The binder covered a stretch of β-strands and adjoining loops on a YhcH/YjgK/YiaL family protein from Enterobacterales, a surface that mixed aromatic and aliphatic side chains with charged ones. All structures and binding changes reported here were computational predictions rather than observations.

Target sequence: MISGNITHWNKEKPAFHAVFSQVIDYIKNNDLASLATGKYPVIEDKLICIIQSYPTIELSESRPESHVQFIDLQYLIEGEEIIGFSTLSPSSRIVEDNAHANDMIYYDMSTQQDVLTLNAHDFCVFFPGDIHRTRGKVNQPVTIKKAVFKIHLSLLG

Starting binder sequence: GLTPRQRRRLRRLARQPGDEARRRELRRLLRELARAFPSASPAAFRAELEELTRGMSGEEAYWLYSGFDEAMQ

This is the structural model for those sequences.
Amino acid sequence: MISGNITHWNKEKPAFHAVFSQVIDYIKNNDLASLATGKYPVIEDKLICIIQSYPTIELSESRPESHVQFIDLQYLIEGEEIIGFSTLSPSSRIVEDNAHANDMIYYDMSTQQDVLTLNAHDFCVFFPGDIHRTRGKVNQPVTIKKAVFKIHLSLLG
Amino acid sequence: GLTPRQRRRLRRLARQPGDEARRRELRRLLRELARAFPSASPAAFRAELEELTRGMSGEEAYWLYSGFDEAMQ
Repeated sequence: MISGNITHWNKEKPAFHAVFSQVIDYIKNNDLASLATGKYPVIEDKLICIIQSYPTIELSESRPESHVQFIDLQYLIEGEEIIGFSTLSPSSRIVEDNAHANDMIYYDMSTQQDVLTLNAHDFCVFFPGDIHRTRGKVNQPVTIKKAVFKIHLSLLG
Repeated sequence: GLTPRQRRRLRRLARQPGDEARRRELRRLLRELARAFPSASPAAFRAELEELTRGMSGEEAYWLYSGFDEAMQ
């Protein structure tokens, strides 16, 4: 898992694979705040921007998840959000494996995780094997708007 | 409010693998329920969705809330 902020991108860019520059450029060149919720193909089925909006909840009520074929870059447009993260281990308990259907694996709600608070312009990158929870409220539930970029692993190499 | 049967059906559809057919079915059901909701209040129906989506991932919640937004257009 990698976290960053787009206002620091010039300093952070050399540490990232070039595909992430395409994502950050897309964020900078498009008014994502004005987009309706939905899916926006950026590179056919290999890079997809998904605009999402919903209220935050207790983080412990969110289902832990991971992916197999896609990297998630999650960019917070508006609001505040706590996310949980951990690395897949032999002790990780899968409760629902939908990898072949929609690239989603869900884990037991008891999964122990570290937490990070996101504000507008913050982003997180979740690789395959990064178990993550999202929609965490900081104090009070707020409606958030975010972009989830699905980045197919083939774009890395 | 939403009946227990309606809640189970919405949860099942939101938890199915996201494809276009599932999204269309979910959107159709949300449209039906919103029109039949006694108060005819989008705010009241949205409050029902907030309770329903407790325990859902971001992707599951995305399917319900985007379907609701489209149904209210």

The 73-residue helical binder met this surface mainly through the end of its third helix, the following loop and its fourth helix. Each mutant carried substitutions in the binder and was compared with the baseline, the best design up to that point.

In simulations of the complex, the mutant combining aspartate 19 to glutamate with threonine 53 to serine was predicted to bind more favorably than the starting design. Ser53, at the end of helix 3, kept the backbone hydrogen bond to target Arg135 and added one from its side chain, while binder Arg54 gained packing against target Glu61. Position 19, in helix 2, had no steady contact in either form. The serine was the likelier contributor, although it was not tested alone. Both substitutions entered the baseline.

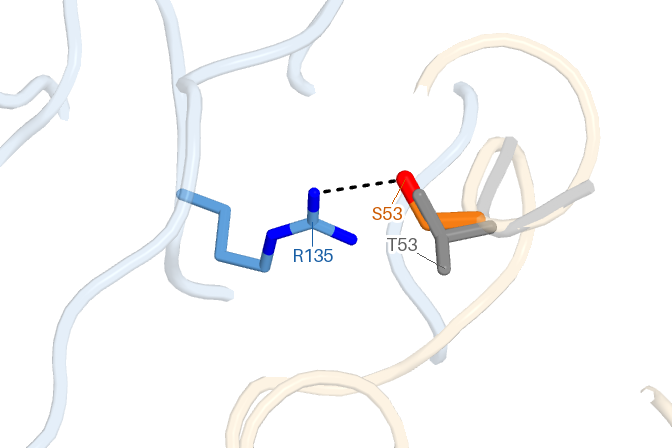
Threonine 53 to serine beside target Arg135, with the old side chain in gray, the new one in orange and target residues in blue. Here and below, any dashes link polar atoms that lie close in one sampled model; some don't hold up in repeat predictions, and the text doesn't count them.

Tyrosine 65 to phenylalanine, in helix 4, was predicted to stabilize binding. Both rings lay against target Tyr54 and Pro55, suggesting that this largely nonpolar patch had use for the ring but not for its hydroxyl. Phe65 was carried forward.

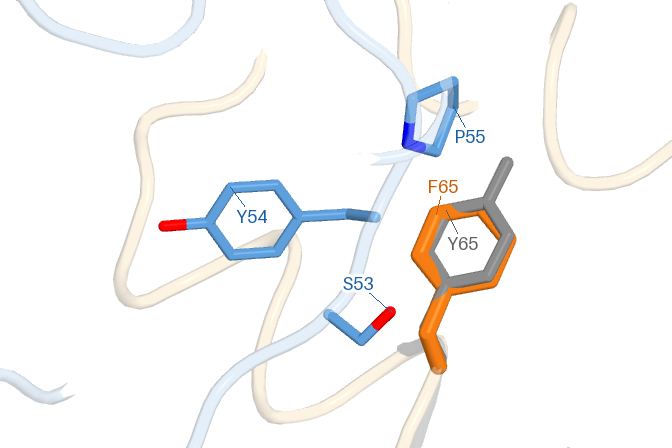
Tyrosine 65 to phenylalanine, with target Ser53, Tyr54 and Pro55.

With methionine 56 to phenylalanine, modelled binding held steady. This loop residue hydrogen-bonded to target Arg135 through its backbone in both forms, which probably made the side chain less important. Met56 was retained.

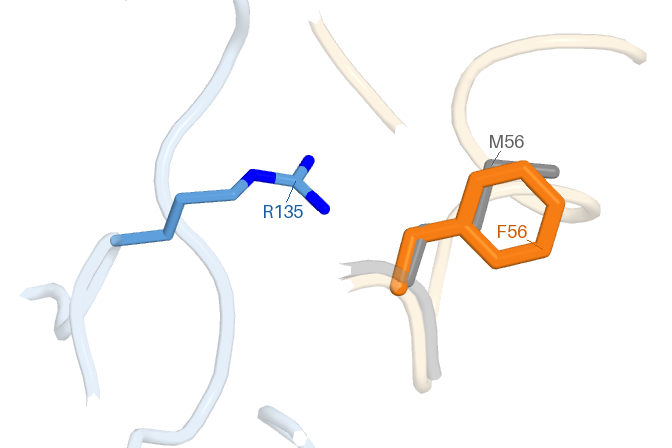
Methionine 56 to phenylalanine, with target Arg135.

A mutant with serine 39 to glycine and glutamate 59 to aspartate was expected to hold the target about as tightly as the baseline. Loop position 39 had no steady target contact, and either acid at position 59, in helix 4, rested against target Met104. The baseline stayed as it was.

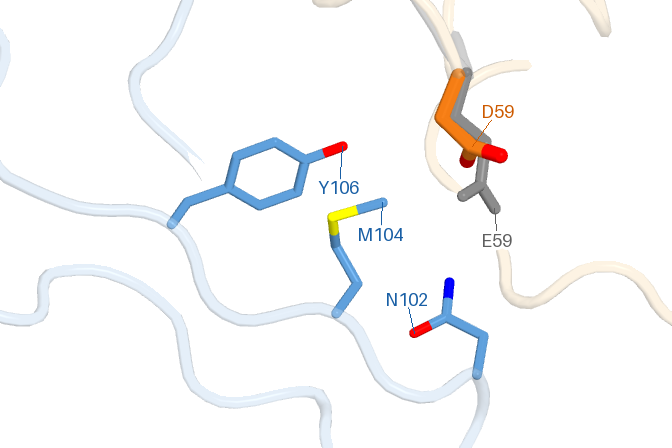
Glutamate 59 to aspartate, with target Asn102, Met104 and Tyr106.

The mutant pairing proline 17 to leucine with glycine 58 to alanine was computed to bind far less favorably than the baseline. Loop residue 17 moved from target Ala101 to Asn102. In helix 4, Gly58 had only grazed the target, whereas Ala58 pressed against its Tyr54 and Arg135. Binder Ser66 gained a hydrogen bond to target Thr37, but Glu59 lost contact with target Met104. The added methyl may have crowded a close approach, though the loss of proline's rigidity could also have mattered.

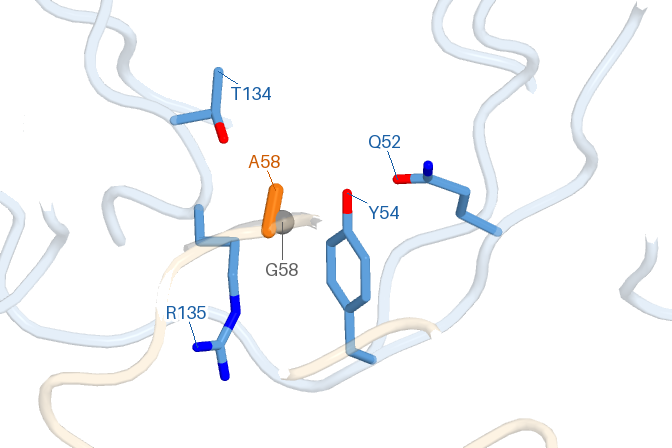
Glycine 58 to alanine, with target Gln52, Tyr54, Thr134 and Arg135.

Serine 53 to leucine with arginine 54 to leucine was predicted to be strongly destabilizing. Leu53 traded the hydrogen bonds to target Arg135 for packing on target Pro55. Leu54, in the loop, still touched target Glu61 but could not form the salt bridge. Nonpolar contact apparently did not make up for these polar interactions.

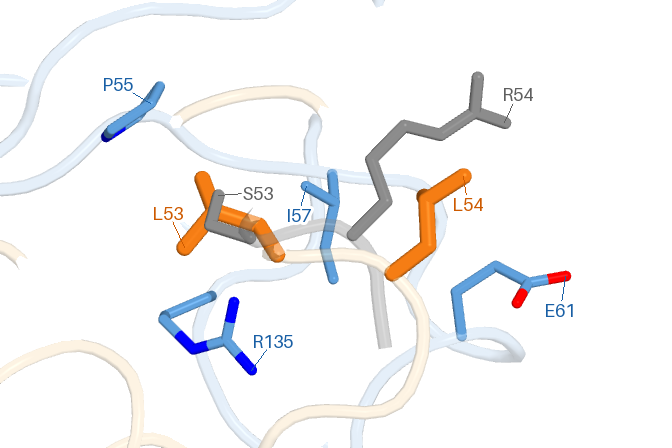
Serine 53 to leucine and arginine 54 to leucine, with target Pro55, Ile57, Glu61 and Arg135.

After glutamate 50 to phenylalanine, in helix 3, computed binding dropped sharply. Glu50 had lain against target Pro55, ordinarily a reasonable partner for an aromatic ring. The mutant could not be placed reliably on the target, so no contacts were available to explain the loss.

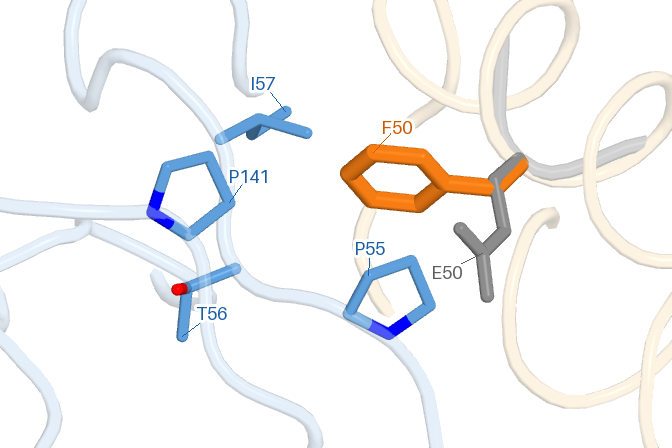
Glutamate 50 to phenylalanine, laid onto the earlier design's pose, with target Pro55, Thr56, Ile57 and Pro141.

Serine 57 to aspartate with tyrosine 62 to phenylalanine was expected to weaken the hold on the target. Asp57, in the loop, kept serine's hydrogen bond and packing with target Tyr106 but brought a negative charge close to target Glu65. Phe62, in helix 4, preserved the contacts with target Gly38, Lys39, Ile50 and Gln52, and binder Arg15 gained a salt bridge to target Glu96. Charge repulsion was a plausible cause, although a role for the missing tyrosine hydroxyl was not excluded.

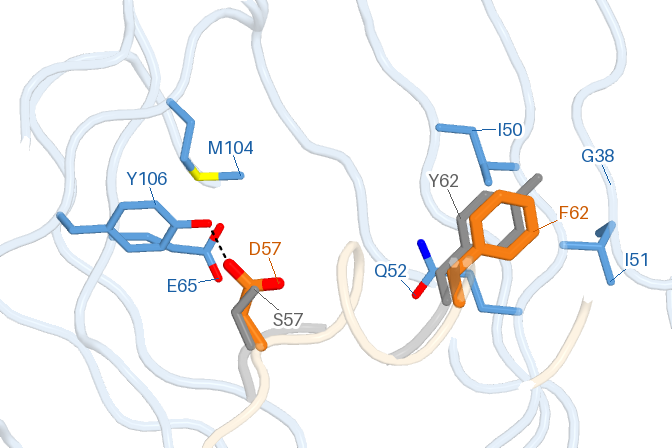
Serine 57 to aspartate and tyrosine 62 to phenylalanine, with target Gly38, Ile50, Gln52, Glu65 and Tyr106.

The mutant with alanine 61 to methionine and tyrosine 62 to histidine was predicted to bind much less favorably than the baseline. Ala61, in helix 4, had fitted against target Tyr54 and Arg135, and Tyr62 had covered the patch around target Ile50. Methionine may have been too long, or histidine too small and polar, but the mutant's position was too uncertain to tell.

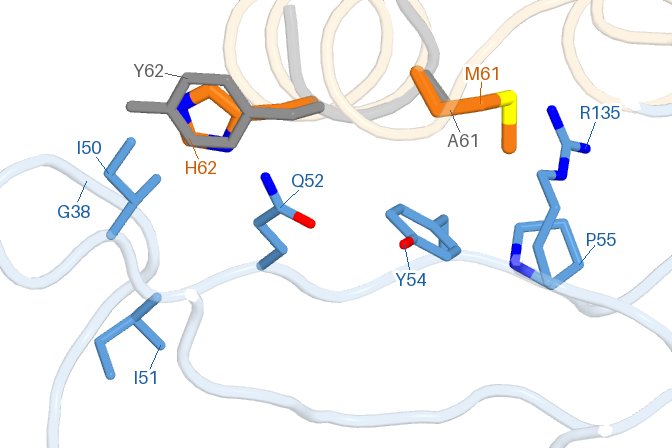
Alanine 61 to methionine and tyrosine 62 to histidine, with target Gly38, Ile50, Gln52, Tyr54 and Arg135.

Phenylalanine 65 to serine was computed to be severely destabilizing. No dependable arrangement of the complex emerged. A small polar side chain presumably could not replace the ring against target Tyr54 and Pro55.

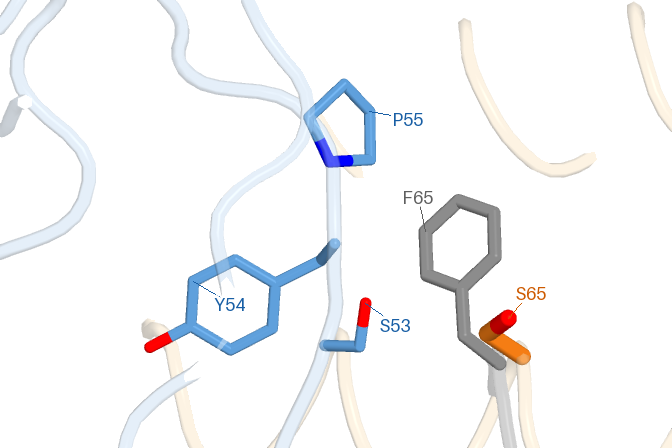
Phenylalanine 65 to serine, with target Ser53, Tyr54 and Pro55.

With arginine 54 to alanine and serine 57 to alanine, predicted binding fell. Ala54 lost the salt bridge and packing with target Glu61 and merely brushed target Ile57. Ala57 stayed against target Tyr106 without the hydrogen bond. The result suggested that the loop's polar side chains contributed, though their shares could not be separated.

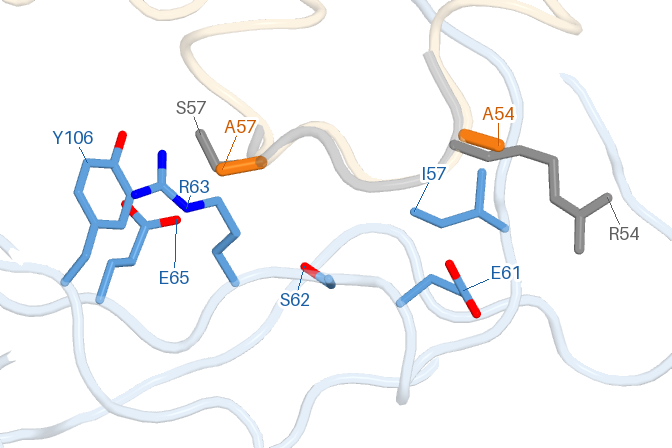
Arginine 54 to alanine and serine 57 to alanine, with target Ile57, Glu61 and Tyr106.

A mutant with alanine 40 to glycine and glutamate 59 to aspartate was expected to hold the target more tightly. Loop position 40 made no steady contact, Asp59 remained against target Met104, and binder Pro17 gained a backbone hydrogen bond to target Asn102. Because Asp59 had brought no gain alongside Gly39, Gly40 may have acted indirectly, by letting the binder settle differently. Both substitutions joined the baseline.

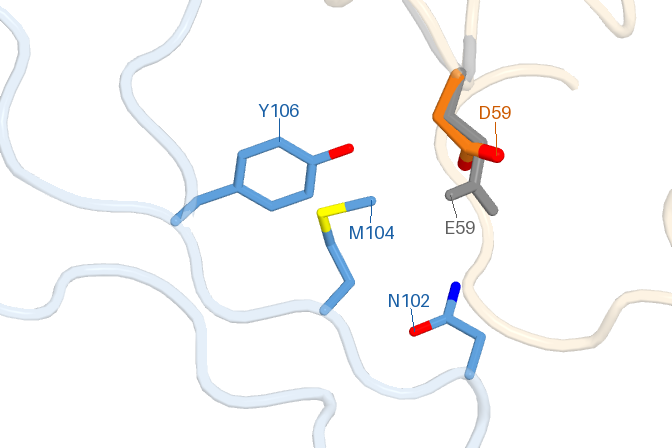
Glutamate 59 to aspartate, with target Asn102, Met104 and Tyr106.

Glutamate 19 to aspartate with glutamate 60 to aspartate made the modelled binding far less favorable. In the current baseline, Glu19 formed a salt bridge with target Lys39, and Glu60, in helix 4, formed one with target Arg63. Neither aspartate kept its bridge, probably for lack of reach, and Asp60 only skimmed target Tyr106. Binder Gln16 came to rest on target Asn102, while Pro17 lost its contacts with that residue and with target Asn98.

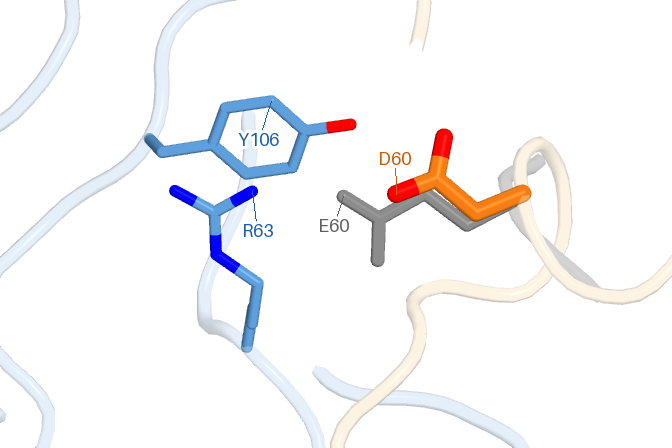
Glutamate 60 to aspartate, with target Arg63 and Tyr106.

Glutamate 50 to tyrosine was predicted to be about neutral for binding. Tyr50 lay across target Pro55, Ile57 and Pro141 and hydrogen-bonded to the backbone of target Thr56, and binder Arg46 gained a hydrogen bond to target Thr143. These gains may have been offset by loss of the Glu19 salt bridge and the Pro17 hydrogen bond. The hydroxyl might explain why tyrosine was tolerated where phenylalanine was not, although the baselines differed. Glu50 was kept.

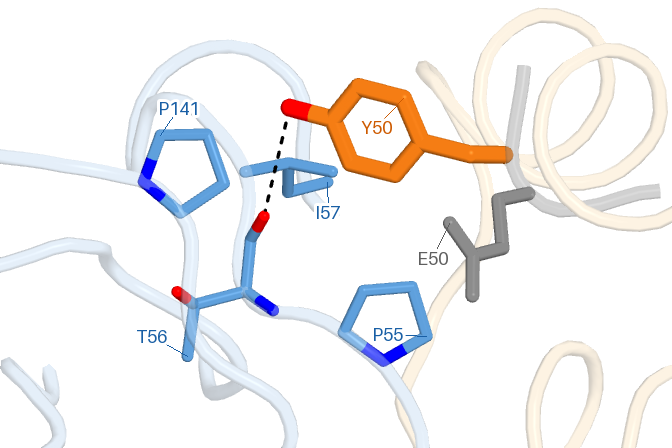
Glutamate 50 to tyrosine, with target Pro55, Thr56, Ile57 and Pro141.

With arginine 22 to glutamine and phenylalanine 65 to valine, modelled binding dropped steeply. Position 22, in helix 2, lost only a glancing contact with target Asn102, whereas Val65 left target Tyr54 and Pro55 and scarcely reached target Ser53. Binder Arg23 approached the like-charged target Lys39, and the Glu19 salt bridge and Pro17 hydrogen bond disappeared. Loss of the ring was the likelier cause, given the result with Ser65.

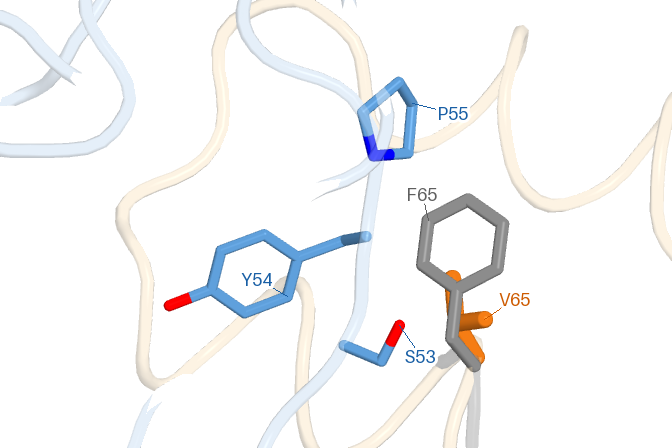
Phenylalanine 65 to valine, with target Ser53, Tyr54 and Pro55.

Arginine 46 to glutamate with aspartate 59 to glutamine was expected to loosen the hold on the target greatly. Arg46, in helix 3, had no steady target contact, and Asp59 had rested on target Met104. The pair changed the binder's charge at both sites, but the mutant's placement was unreliable and the contacts left the loss unexplained.

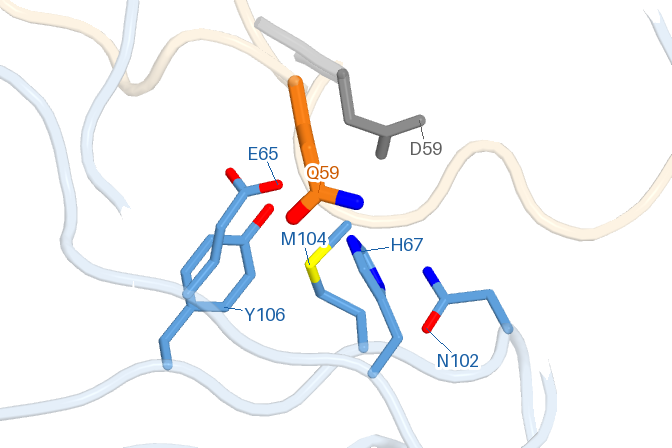
Aspartate 59 to glutamine, laid onto the earlier design's pose, with target Glu65, His67, Asn102, Met104 and Tyr106.

The serine 57 to asparagine mutant was computed to bind less favorably than the baseline. Asn57 hydrogen-bonded to and packed against target Glu65 instead of Tyr106, and binder Pro17 lost its contacts with target Asn98 and Asn102. Together with the aspartate and alanine mutants, this suggested a preference for a small, uncharged hydrogen-bonding group beside target Tyr106.

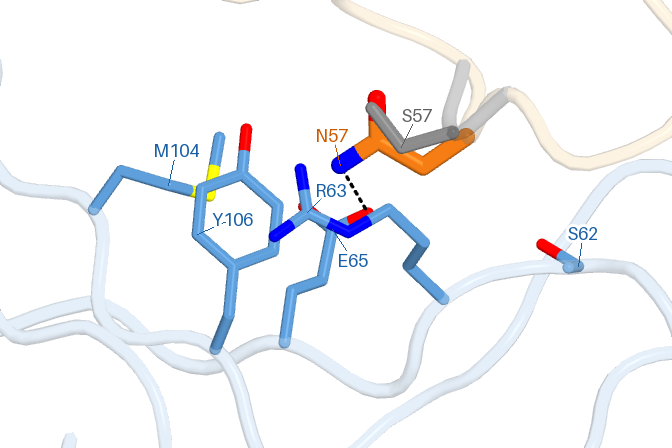
Serine 57 to asparagine, with target Glu65 and Tyr106.

Glycine 58 to valine with phenylalanine 65 to leucine was predicted to be strongly destabilizing. Val58, like Ala58, pressed against target Tyr54 and Arg135, while Leu65 kept target Tyr54 but lost Pro55. Binder Arg46 and Glu50 gained hydrogen bonds to target Ser53 and Thr143, respectively. Binder Arg15 moved away from the like-charged target Arg63, and Pro17 lost target Asn98 and Asn102. These changes suggested a shifted binder, to which either substitution could have contributed.

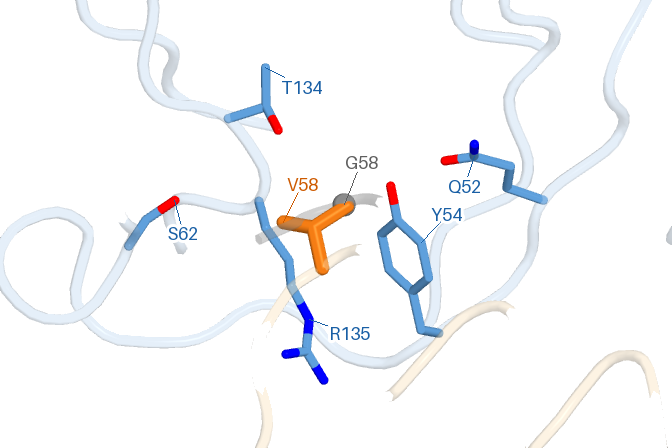
Glycine 58 to valine, with target Gln52, Tyr54, Thr134 and Arg135.

The best design overall carried aspartate 19 to glutamate, alanine 40 to glycine, threonine 53 to serine, glutamate 59 to aspartate and tyrosine 65 to phenylalanine. It was predicted to bind far more favorably than the starting design, and its interface was modelled with confidence.

Final binder sequence: GLTPRQRRRLRRLARQPGEEARRRELRRLLRELARAFPSGSPAAFRAELEELSRGMSGDEAYWLFSGFDEAMQ

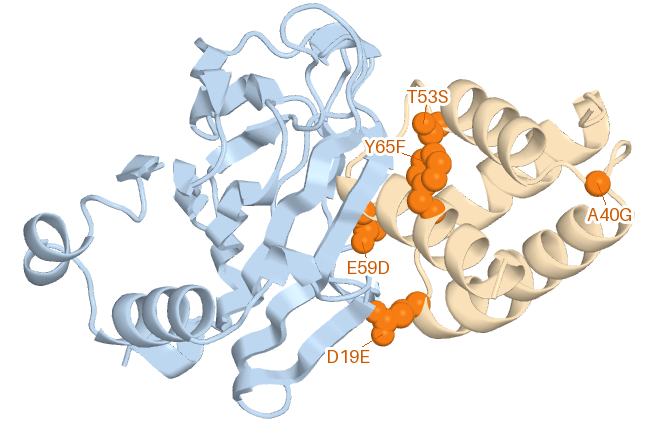
The whole final complex, with the target in pale blue, the binder in pale orange and side chains that differ from the start as orange spheres.

Against this target, the predictions favored a close-fitting fourth helix flanked by polar contacts. That helix presented Phe65 to target Tyr54 and Pro55, Tyr62 to the patch around target Ile50, and the small Gly58 and Ala61 to target Tyr54 and Arg135. Around it, the favored residues were serines at 53 and 57, hydrogen-bonded to target Arg135 and Tyr106, and charged side chains long enough to reach their partners: Arg54 for target Glu61, Glu60 for target Arg63 and Glu19 for target Lys39. Position 56 accepted either methionine or phenylalanine, and position 50 glutamate or tyrosine.

The predictions disfavored losing the ring at 65, phenylalanine at 50 and asparagine at 57. On the weaker evidence of paired substitutions, they also disfavored added bulk at 58 or 61, a negative charge beside target Glu65, and shortening or removing the salt-bridging side chains.